Scientist: What is the target, and where does the binder sit?

Colleague: It is the small ribosomal subunit protein bS6 from Spirochaetota. The binder, a nanobody, sits on a site made mostly of beta strands. Every structure here, and every gain, loss or tie, is computed rather than measured.

Scientist: I'll number each chain sequentially, without an antibody numbering scheme.

The target sequence is: MRTYEFVSIFNTKEDNYAVGLKAVKELLQKHGVEISSEEDMSDRQLAYPVKKEERGHYHLFVIKAAPESLVKIDEDLKLTPSVLKYLFVKQEK

The starting nanobody is: QLQLVESGGGLVQAGGSMRLSCAASRNIADEDVGWHRQAPGKQRELVAKIYDGKTTYADSVKGRFTISRDNTKNTVYLQMNSLKVEDTAVYYCAAFLFDKIKRYWGQGTQVTVSS

In silico complex, binder last:
């Protein structure tokens, strides 16, 4: 198990943040990921459009996960419509 | 690359005041910036943050702590009043850079509140 900061950026239209956040939490649980904390980082203008969207709603998780689980999570995130972009950063000890 | 350097920590008696500073190596005016703390054996917790002119405080510090910033000096402050023994922790500055999609941490500064 390693600790990561995981940022997910959601579509800001309609209820995509709420729906997307629920979907992301479910897929993390599906792959045995422990969520240590989370923060709503608010919406903001993107530096360039992503999937034709000009704004994104940022959400930051601190997670504990096996590195092999991240491969499966990455595959599921690519199929999650409300998620515009995401990044995992391994935390330094 | 962003570097954050905390200062102002130390020993203070309960009921006292202390001001923490966090100097950033670049402009952080448009970023989500805040203070977290970690007491021995506990998880790190958000204390206060400021983004887009809006402040957020943990319930345990509301009315006692004030976050502020001076964008001309790339510095964020935490004014801590009415300190309690329970406020004893290592205090960390954090900044989330939206264009990097990454949170950066300082080295931490120890705050010890004695009875």
């Amino acid at each position: 198990m390693r600790t990561y900061e995981f940022v997910s950026i959601f579509n800001t239209k309609e209820d995509n943040y709420a729906v997307g956040l629920k979907a992301v939490k479910e897929l993390l649980q599906k792959h045995g990921v422990e969520i240590s904390s989370e923060e709503d980082m608010s919406d903001r203008q993107l530096a360039y459009p992503v999937k034709k969207e000009e704004r994104g709603h940022y959400h930051l998780f601190v997670i504990k996960a096996a590195p092999e689980s991240l491969v499966k999570i990455d595959e599921d995130l690519k199929l999650t419509p409300s998620v515009l972009k995401y990044l995992f950063v391994k935390q330094e000890k | 690359q962003l570097q954050l350097v905390e200062s102002g920590g130390g020993l203070v008696q309960a009921g006292g005041s202390m001001r923490l500073s966090c100097a950033a190596s670049r402009n952080i005016a448009d970023e989500d910036v805040g203070w977290h703390r970690q007491a021995p054996g506990k998880q790190r917790e958000l204390v206060a943050k400021i983004y887009d002119g809006k402040t957020t405080y943990a319930d345990s510090v509301k009315g006692r702590f004030t976050i502020s910033r001076d964008n001309t000096k790339n510095t964020v402050y935490l004014q801590m009043n009415s300190l309690k023994v329970e406020d004893t922790a290592v205090y960390y500055c954090a900044a989330f850079l939206f264009d990097k999609i990454k949170r950066y941490w300082g080295q931490g500064t120890q705050v010890t509140v004695s009875s």

Trial 1 is K49H, in the binder's CDR2. What does it change?

Colleague: K49 forms a salt bridge with target E39 and a hydrogen bond to the backbone of target D40. With histidine, predicted affinity falls sharply, and no reliable pose emerges. Histidine is shorter and mostly neutral, so it probably cannot replace those links.

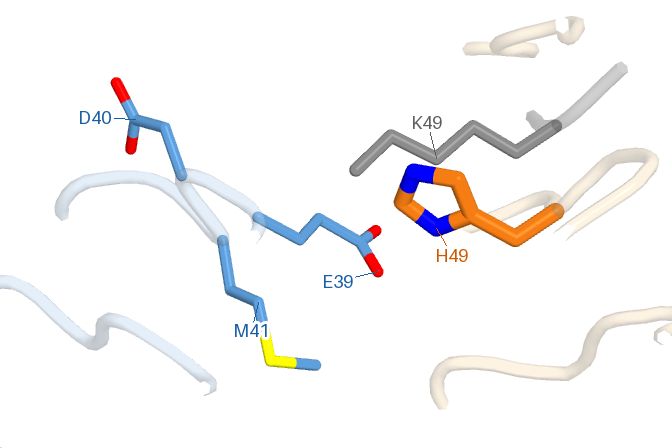
K49H near target E39, D40 and M41, with the old side chain gray, the new one orange and target residues blue. Throughout, dashed lines are the polar contacts of just the one model drawn; a bond that most other predictions lack is treated as absent in the text.

Scientist: What about trial 2, R103T in CDR3?

Colleague: R103 lies against target E5 and L60 and forms salt bridges with E5 and E39. The variant ranks far worse than the start. Its placement is uncertain, but a short, neutral threonine is unlikely to span two carboxylates as arginine does.

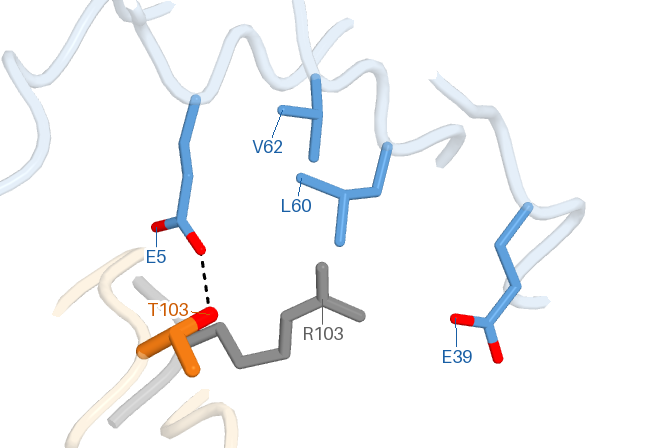
R103T beside target E5, E39, L60 and V62.

Scientist: Trial 3 combines K49Y and R103N. How does that fare?

Colleague: Both original residues pair with target E39, alongside their other contacts. This is expected to be a much weaker binder, and it has no dependable pose. Removing two positive charges from an acidic patch is a plausible cause, though their shares cannot be separated.

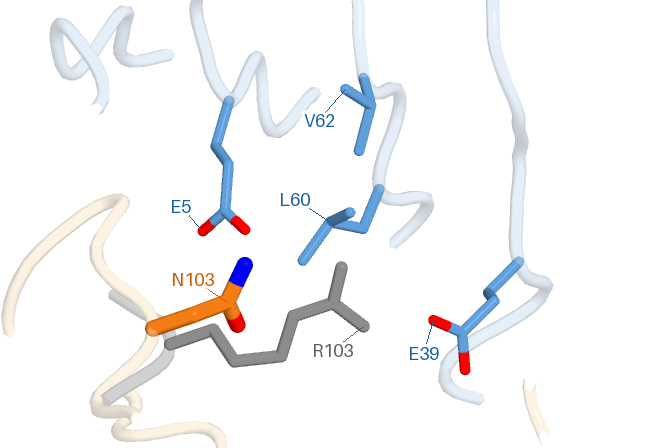
R103N, laid onto the earlier design's pose, near target E5, E39 and L60.

Scientist: And trial 4, F96R with R103N?

Colleague: F96, in CDR3, rests on target V7, M41, Y58 and L60, next to R103's salt bridges. The pair underperforms badly in silico, leaving the binding geometry unclear. It may both push a charge into a hydrophobic patch and take one away from the acids.

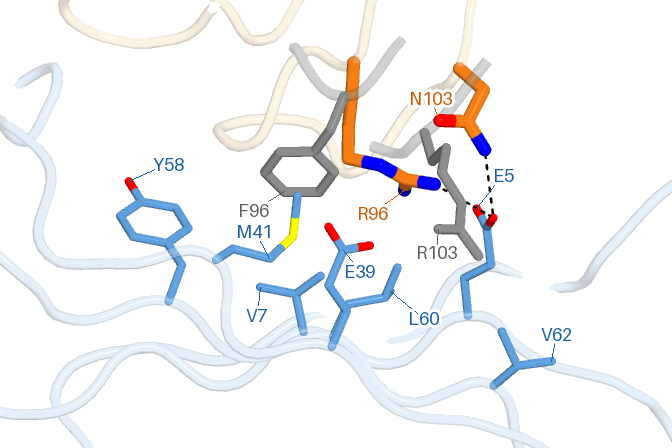
F96R and R103N with target E5, V7, E39, M41, Y58 and L60.

Scientist: Trial 5 is F96V alone. What happens?

Colleague: Replacing the ring on that same patch is predicted to impair binding severely. There is no trustworthy pose to inspect, but valine, though hydrophobic, is probably too small to cover the surface. The start remains the best design so far.

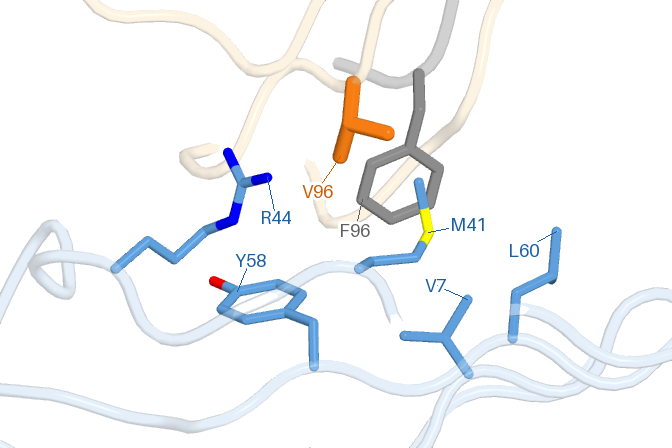
F96V among target V7, M41, Y58 and L60.

Scientist: What does I101M do in trial 6?

Colleague: I101, also in CDR3, touches target V7, K85 and L87. Predicted affinity rises, making this the best design so far. Methionine keeps those partners and adds target I9 and Y86, likely because its flexible, unbranched chain reaches farther. The gain comes even though binder F96 loses target L60 and the framework's W105 loses its hydrogen bond to target E5.

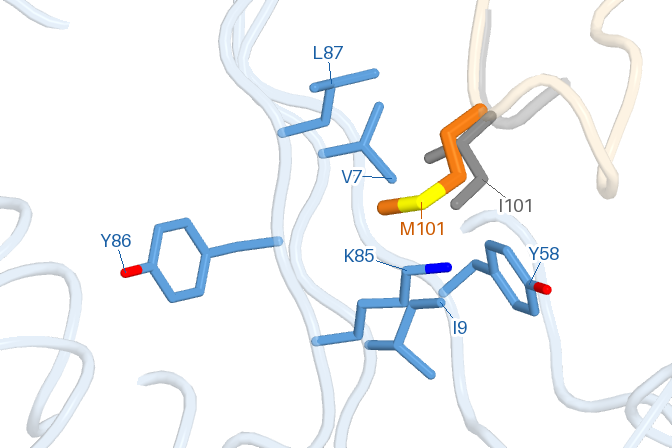
I101M with target V7, I9, K85, Y86 and L87.

Scientist: With M101 carried forward, how do Y51F and F96I fare in trial 7?

Colleague: Y51, in CDR2, leans on target S42, while F96 now contacts target V7, M41 and Y58. The variant ranks far worse and cannot be placed with confidence. Losing the ring at 96 would fit the valine result, but the missing tyrosine hydroxyl may matter too.

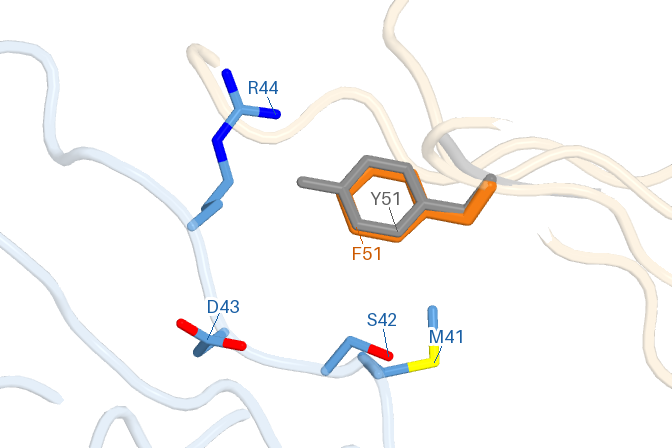
Y51F, laid onto the earlier design's pose, near target M41, S42, D43 and R44.

Scientist: Trial 8 moves to CDR1 with D30G. What is the effect?

Colleague: D30 hydrogen-bonds through its backbone to target R44. Predicted affinity is essentially unchanged, and the substitution is not kept. Glycine only grazes R44, which suggests that neither that bond nor the aspartate side chain contributes much.

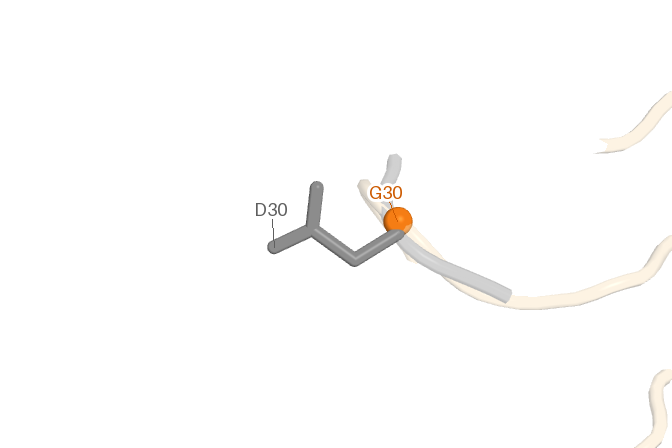
D30G, with no target residue close enough to draw.

Scientist: And F96I with K100F, in trial 9?

Colleague: F96 sits on target V7, M41 and Y58, whereas K100 in CDR3 just brushes target L87. Predicted affinity falls steeply. I96 retains only M41, and F100 still hardly meets L87. Binder F98 picks up M41 as binder D32 loses it, and R103 loses its salt bridge to target E39. Poorer packing at 96 is the likelier cause, though it is not isolated.

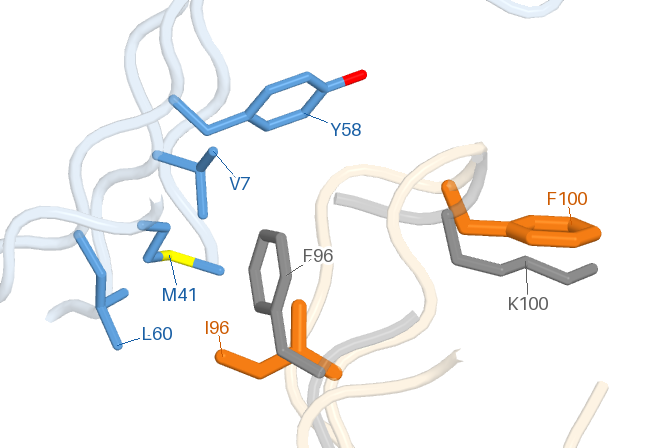
F96I and K100F with target V7, M41, Y58 and L60.

Scientist: Trial 10 puts M101W and K102W into CDR3. What follows?

Colleague: M101 contacts target V7, I9, K85, Y86 and L87, and K102 only skims target V89. The result is expected to be a far weaker binder. W101 trades V7 and Y86 for target Y48, V50 and Y58, W102 settles against V89, and binder K49 loses its packing against target E39. The bulky rings may distort the fit despite finding new partners.

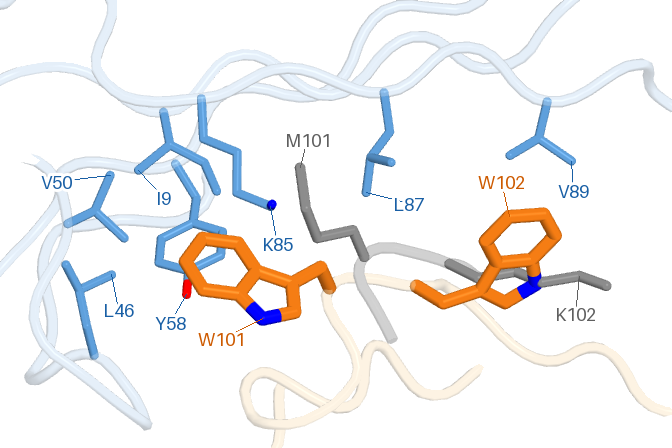
M101W and K102W near target I9, V50, Y58, K85, L87 and V89.

Scientist: What about trial 11, L97I with K100E?

Colleague: L97, in CDR3, has no lasting contact with the target, and K100 scarcely reaches target L87. This pair outperforms in silico and gives the best design so far. The new side chains are just as detached, although binder W105 regains its hydrogen bond to target E5. Their own contacts don't explain the gain. Loop shape or overall charge might, and neither substitution can take sole credit.

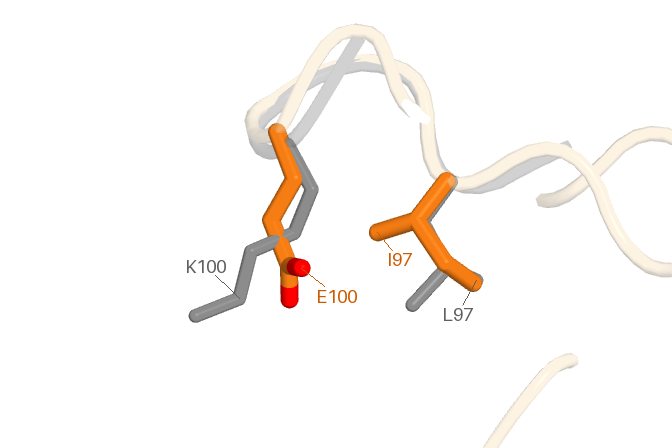
L97I and K100E, with no target residue near enough to show.

Scientist: Building on I97 and E100, trial 12 is F96W. How does it rank?

Colleague: Compared with phenylalanine on target V7, M41 and Y58, it ranks far worse. Tryptophan keeps V7 and M41 but exchanges Y58 for target L60, and binder M101 loses target I9, K85 and Y86. The larger ring seems to dislodge the methionine, so being aromatic is apparently not enough.

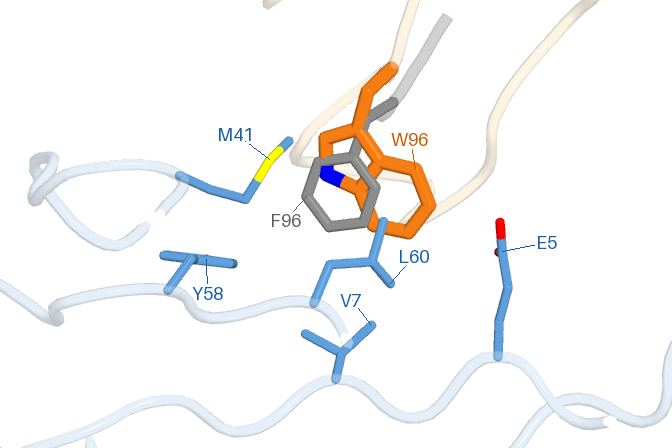
F96W among target V7, M41, Y58 and L60.

Scientist: Trial 13 pairs Y51G with R103G. What comes of that?

Colleague: Y51 touches target S42, and R103 engages target E5, E39 and L60. The substitutions are predicted to impair binding greatly. G51 holds no stable contact, and G103 only just reaches E5. Around target R44, binder D32 and D52 gain contacts while D30 loses its hydrogen bond. That rearrangement apparently cannot make up for two missing side chains.

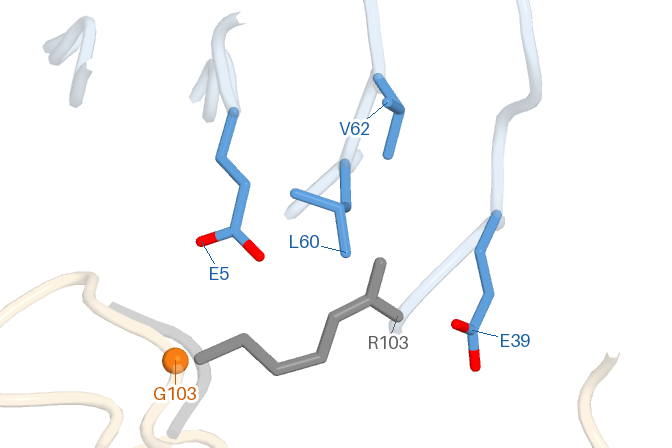
R103G beside target E5, E39, L60 and V62.

Scientist: Trial 14 applies R103T again, now to the best design so far. What happens here?

Colleague: R103 still bridges target E5 and E39 and lies on L60. Predicted affinity again falls a long way. Threonine hydrogen-bonds to E5 through both backbone and side chain, but the salt bridges and L60 contact vanish, as does binder W105's bond to E5. Neutral hydrogen bonds seem a poor replacement for arginine's charge and reach.

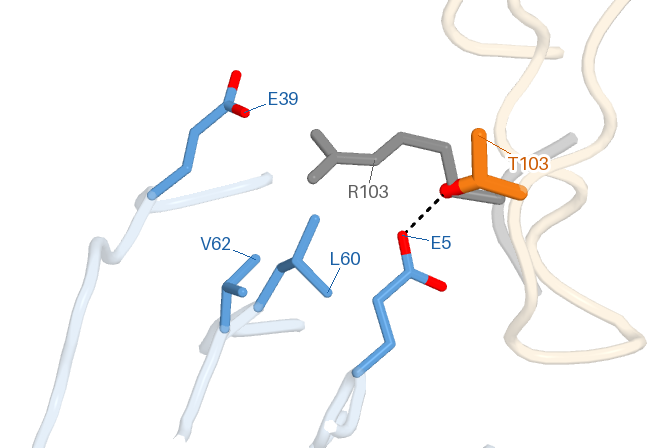
R103T with target E5, E39, L60 and V62.

Scientist: And M101L in trial 15?

Colleague: Methionine spans target V7, I9, K85, Y86 and L87. The leucine variant underperforms in silico. It gains target Y58 but gives up V7 and Y86, perhaps because a forked tip fits this surface less well than a slender chain.

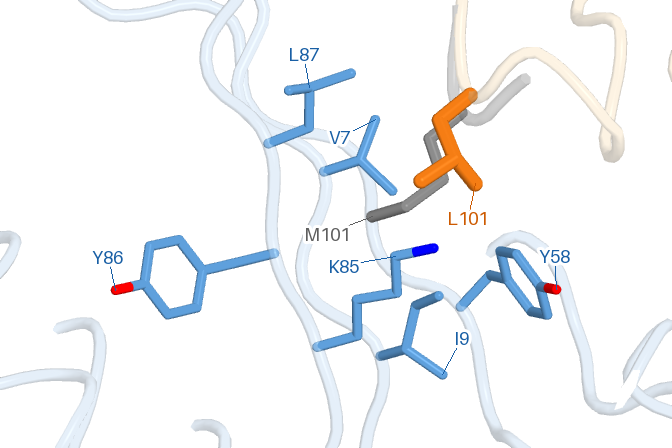
M101L near target V7, I9, Y58, K85, Y86 and L87.

Scientist: Trial 16 is M101I. How does that compare?

Colleague: It replaces the same methionine contacts with the starting residue, and it ranks worse. Isoleucine holds target V7, K85 and L87 but misses I9 and Y86. Binder F96 recovers target L60, while R103 stops packing against target E5. This agrees with trial 6 and again points to methionine's reach.

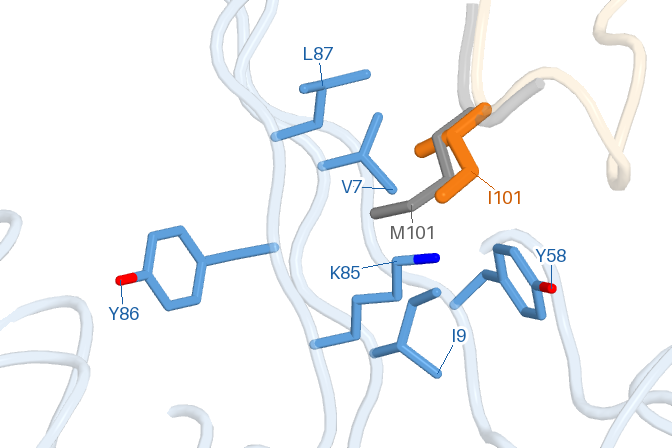
M101I with target V7, I9, K85, Y86 and L87.

Scientist: What does F98V do in trial 17?

Colleague: F98, in CDR3, lies against target R44 and Y58. The variant is expected to be a weaker binder. Valine keeps only Y58. R44 forms a salt bridge with binder D32, loses its bond to D30 and comes near the like charge of binder K49. A flat ring probably supports that arginine in a way valine cannot.

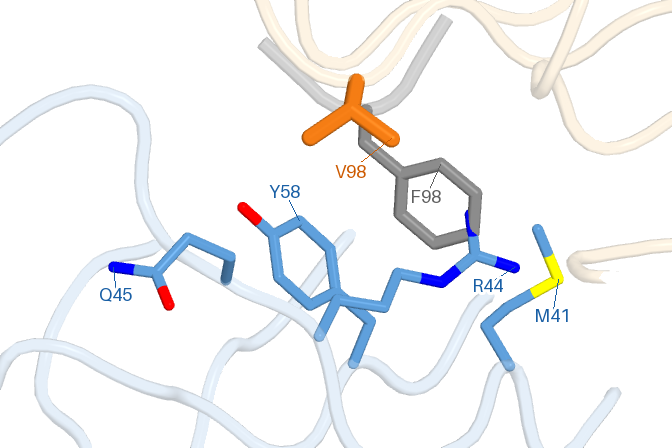
F98V beside target M41, R44, Q45 and Y58.

Scientist: Trial 18 is D32L, in CDR1. How does it fare?

Colleague: D32 touches target M41 and sits close to target E39, another negative charge. The substitution is predicted to improve binding, and it is kept. Leucine retains M41, and binder F96 regains target L60. It likely removes the repulsion while giving M41 a hydrophobic neighbour.

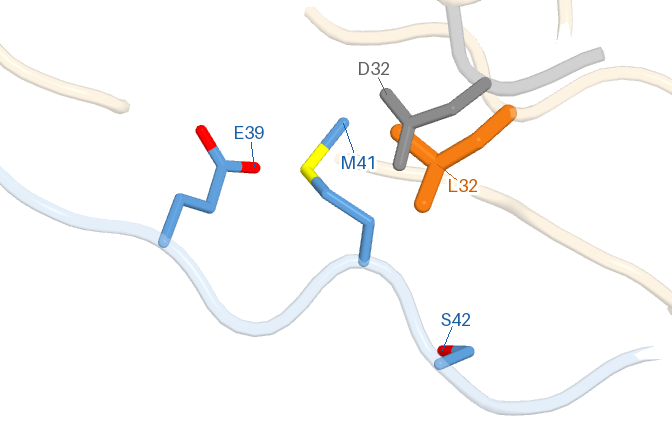
D32L near target E39, M41 and S42.

Scientist: Which design is best overall?

Colleague: The one carrying D32L, L97I, K100E and I101M. It ranks far better than the start, and its interface is predicted with confidence.

Its sequence is: QLQLVESGGGLVQAGGSMRLSCAASRNIADELVGWHRQAPGKQRELVAKIYDGKTTYADSVKGRFTISRDNTKNTVYLQMNSLKVEDTAVYYCAAFIFDEMKRYWGQGTQVTVSS

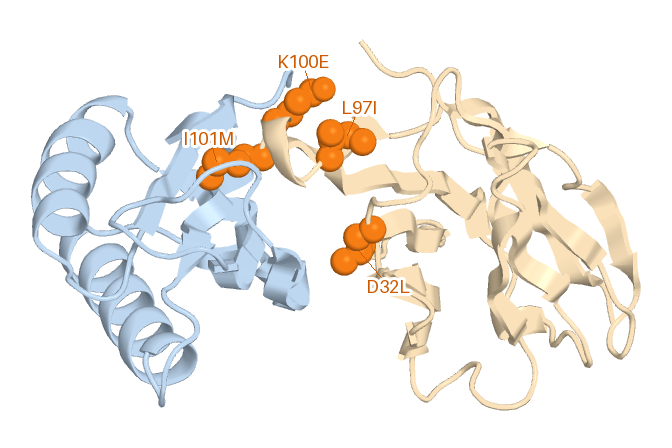
The final complex, with the target pale blue, the binder pale orange and side chains that differ from the start as orange spheres.

Scientist: So what does this target want from a binder?

Colleague: The predictions favor closely fitted hydrophobic side chains on its strands, with positive charges beside them. Binder position 96 prefers phenylalanine over target V7, M41, Y58 and L60. Position 101 prefers methionine, which reaches target V7, I9 and Y86 together, and F98 supplies a ring for target R44 and Y58. The long, positive K49 and R103 both pair with target E39, and R103 also with E5. At binder position 32, leucine is favored over an acid. I97 and E100 help as a pair for unclear reasons, position 30 tolerates glycine, and Y51 is never varied alone.

The predictions argue against shortening or neutralizing K49 or R103, making 96 smaller or larger, shrinking 98, using a branched side chain at 101, or putting tryptophan at both 101 and 102. On this surface, shape appears to matter as much as hydrophobicity.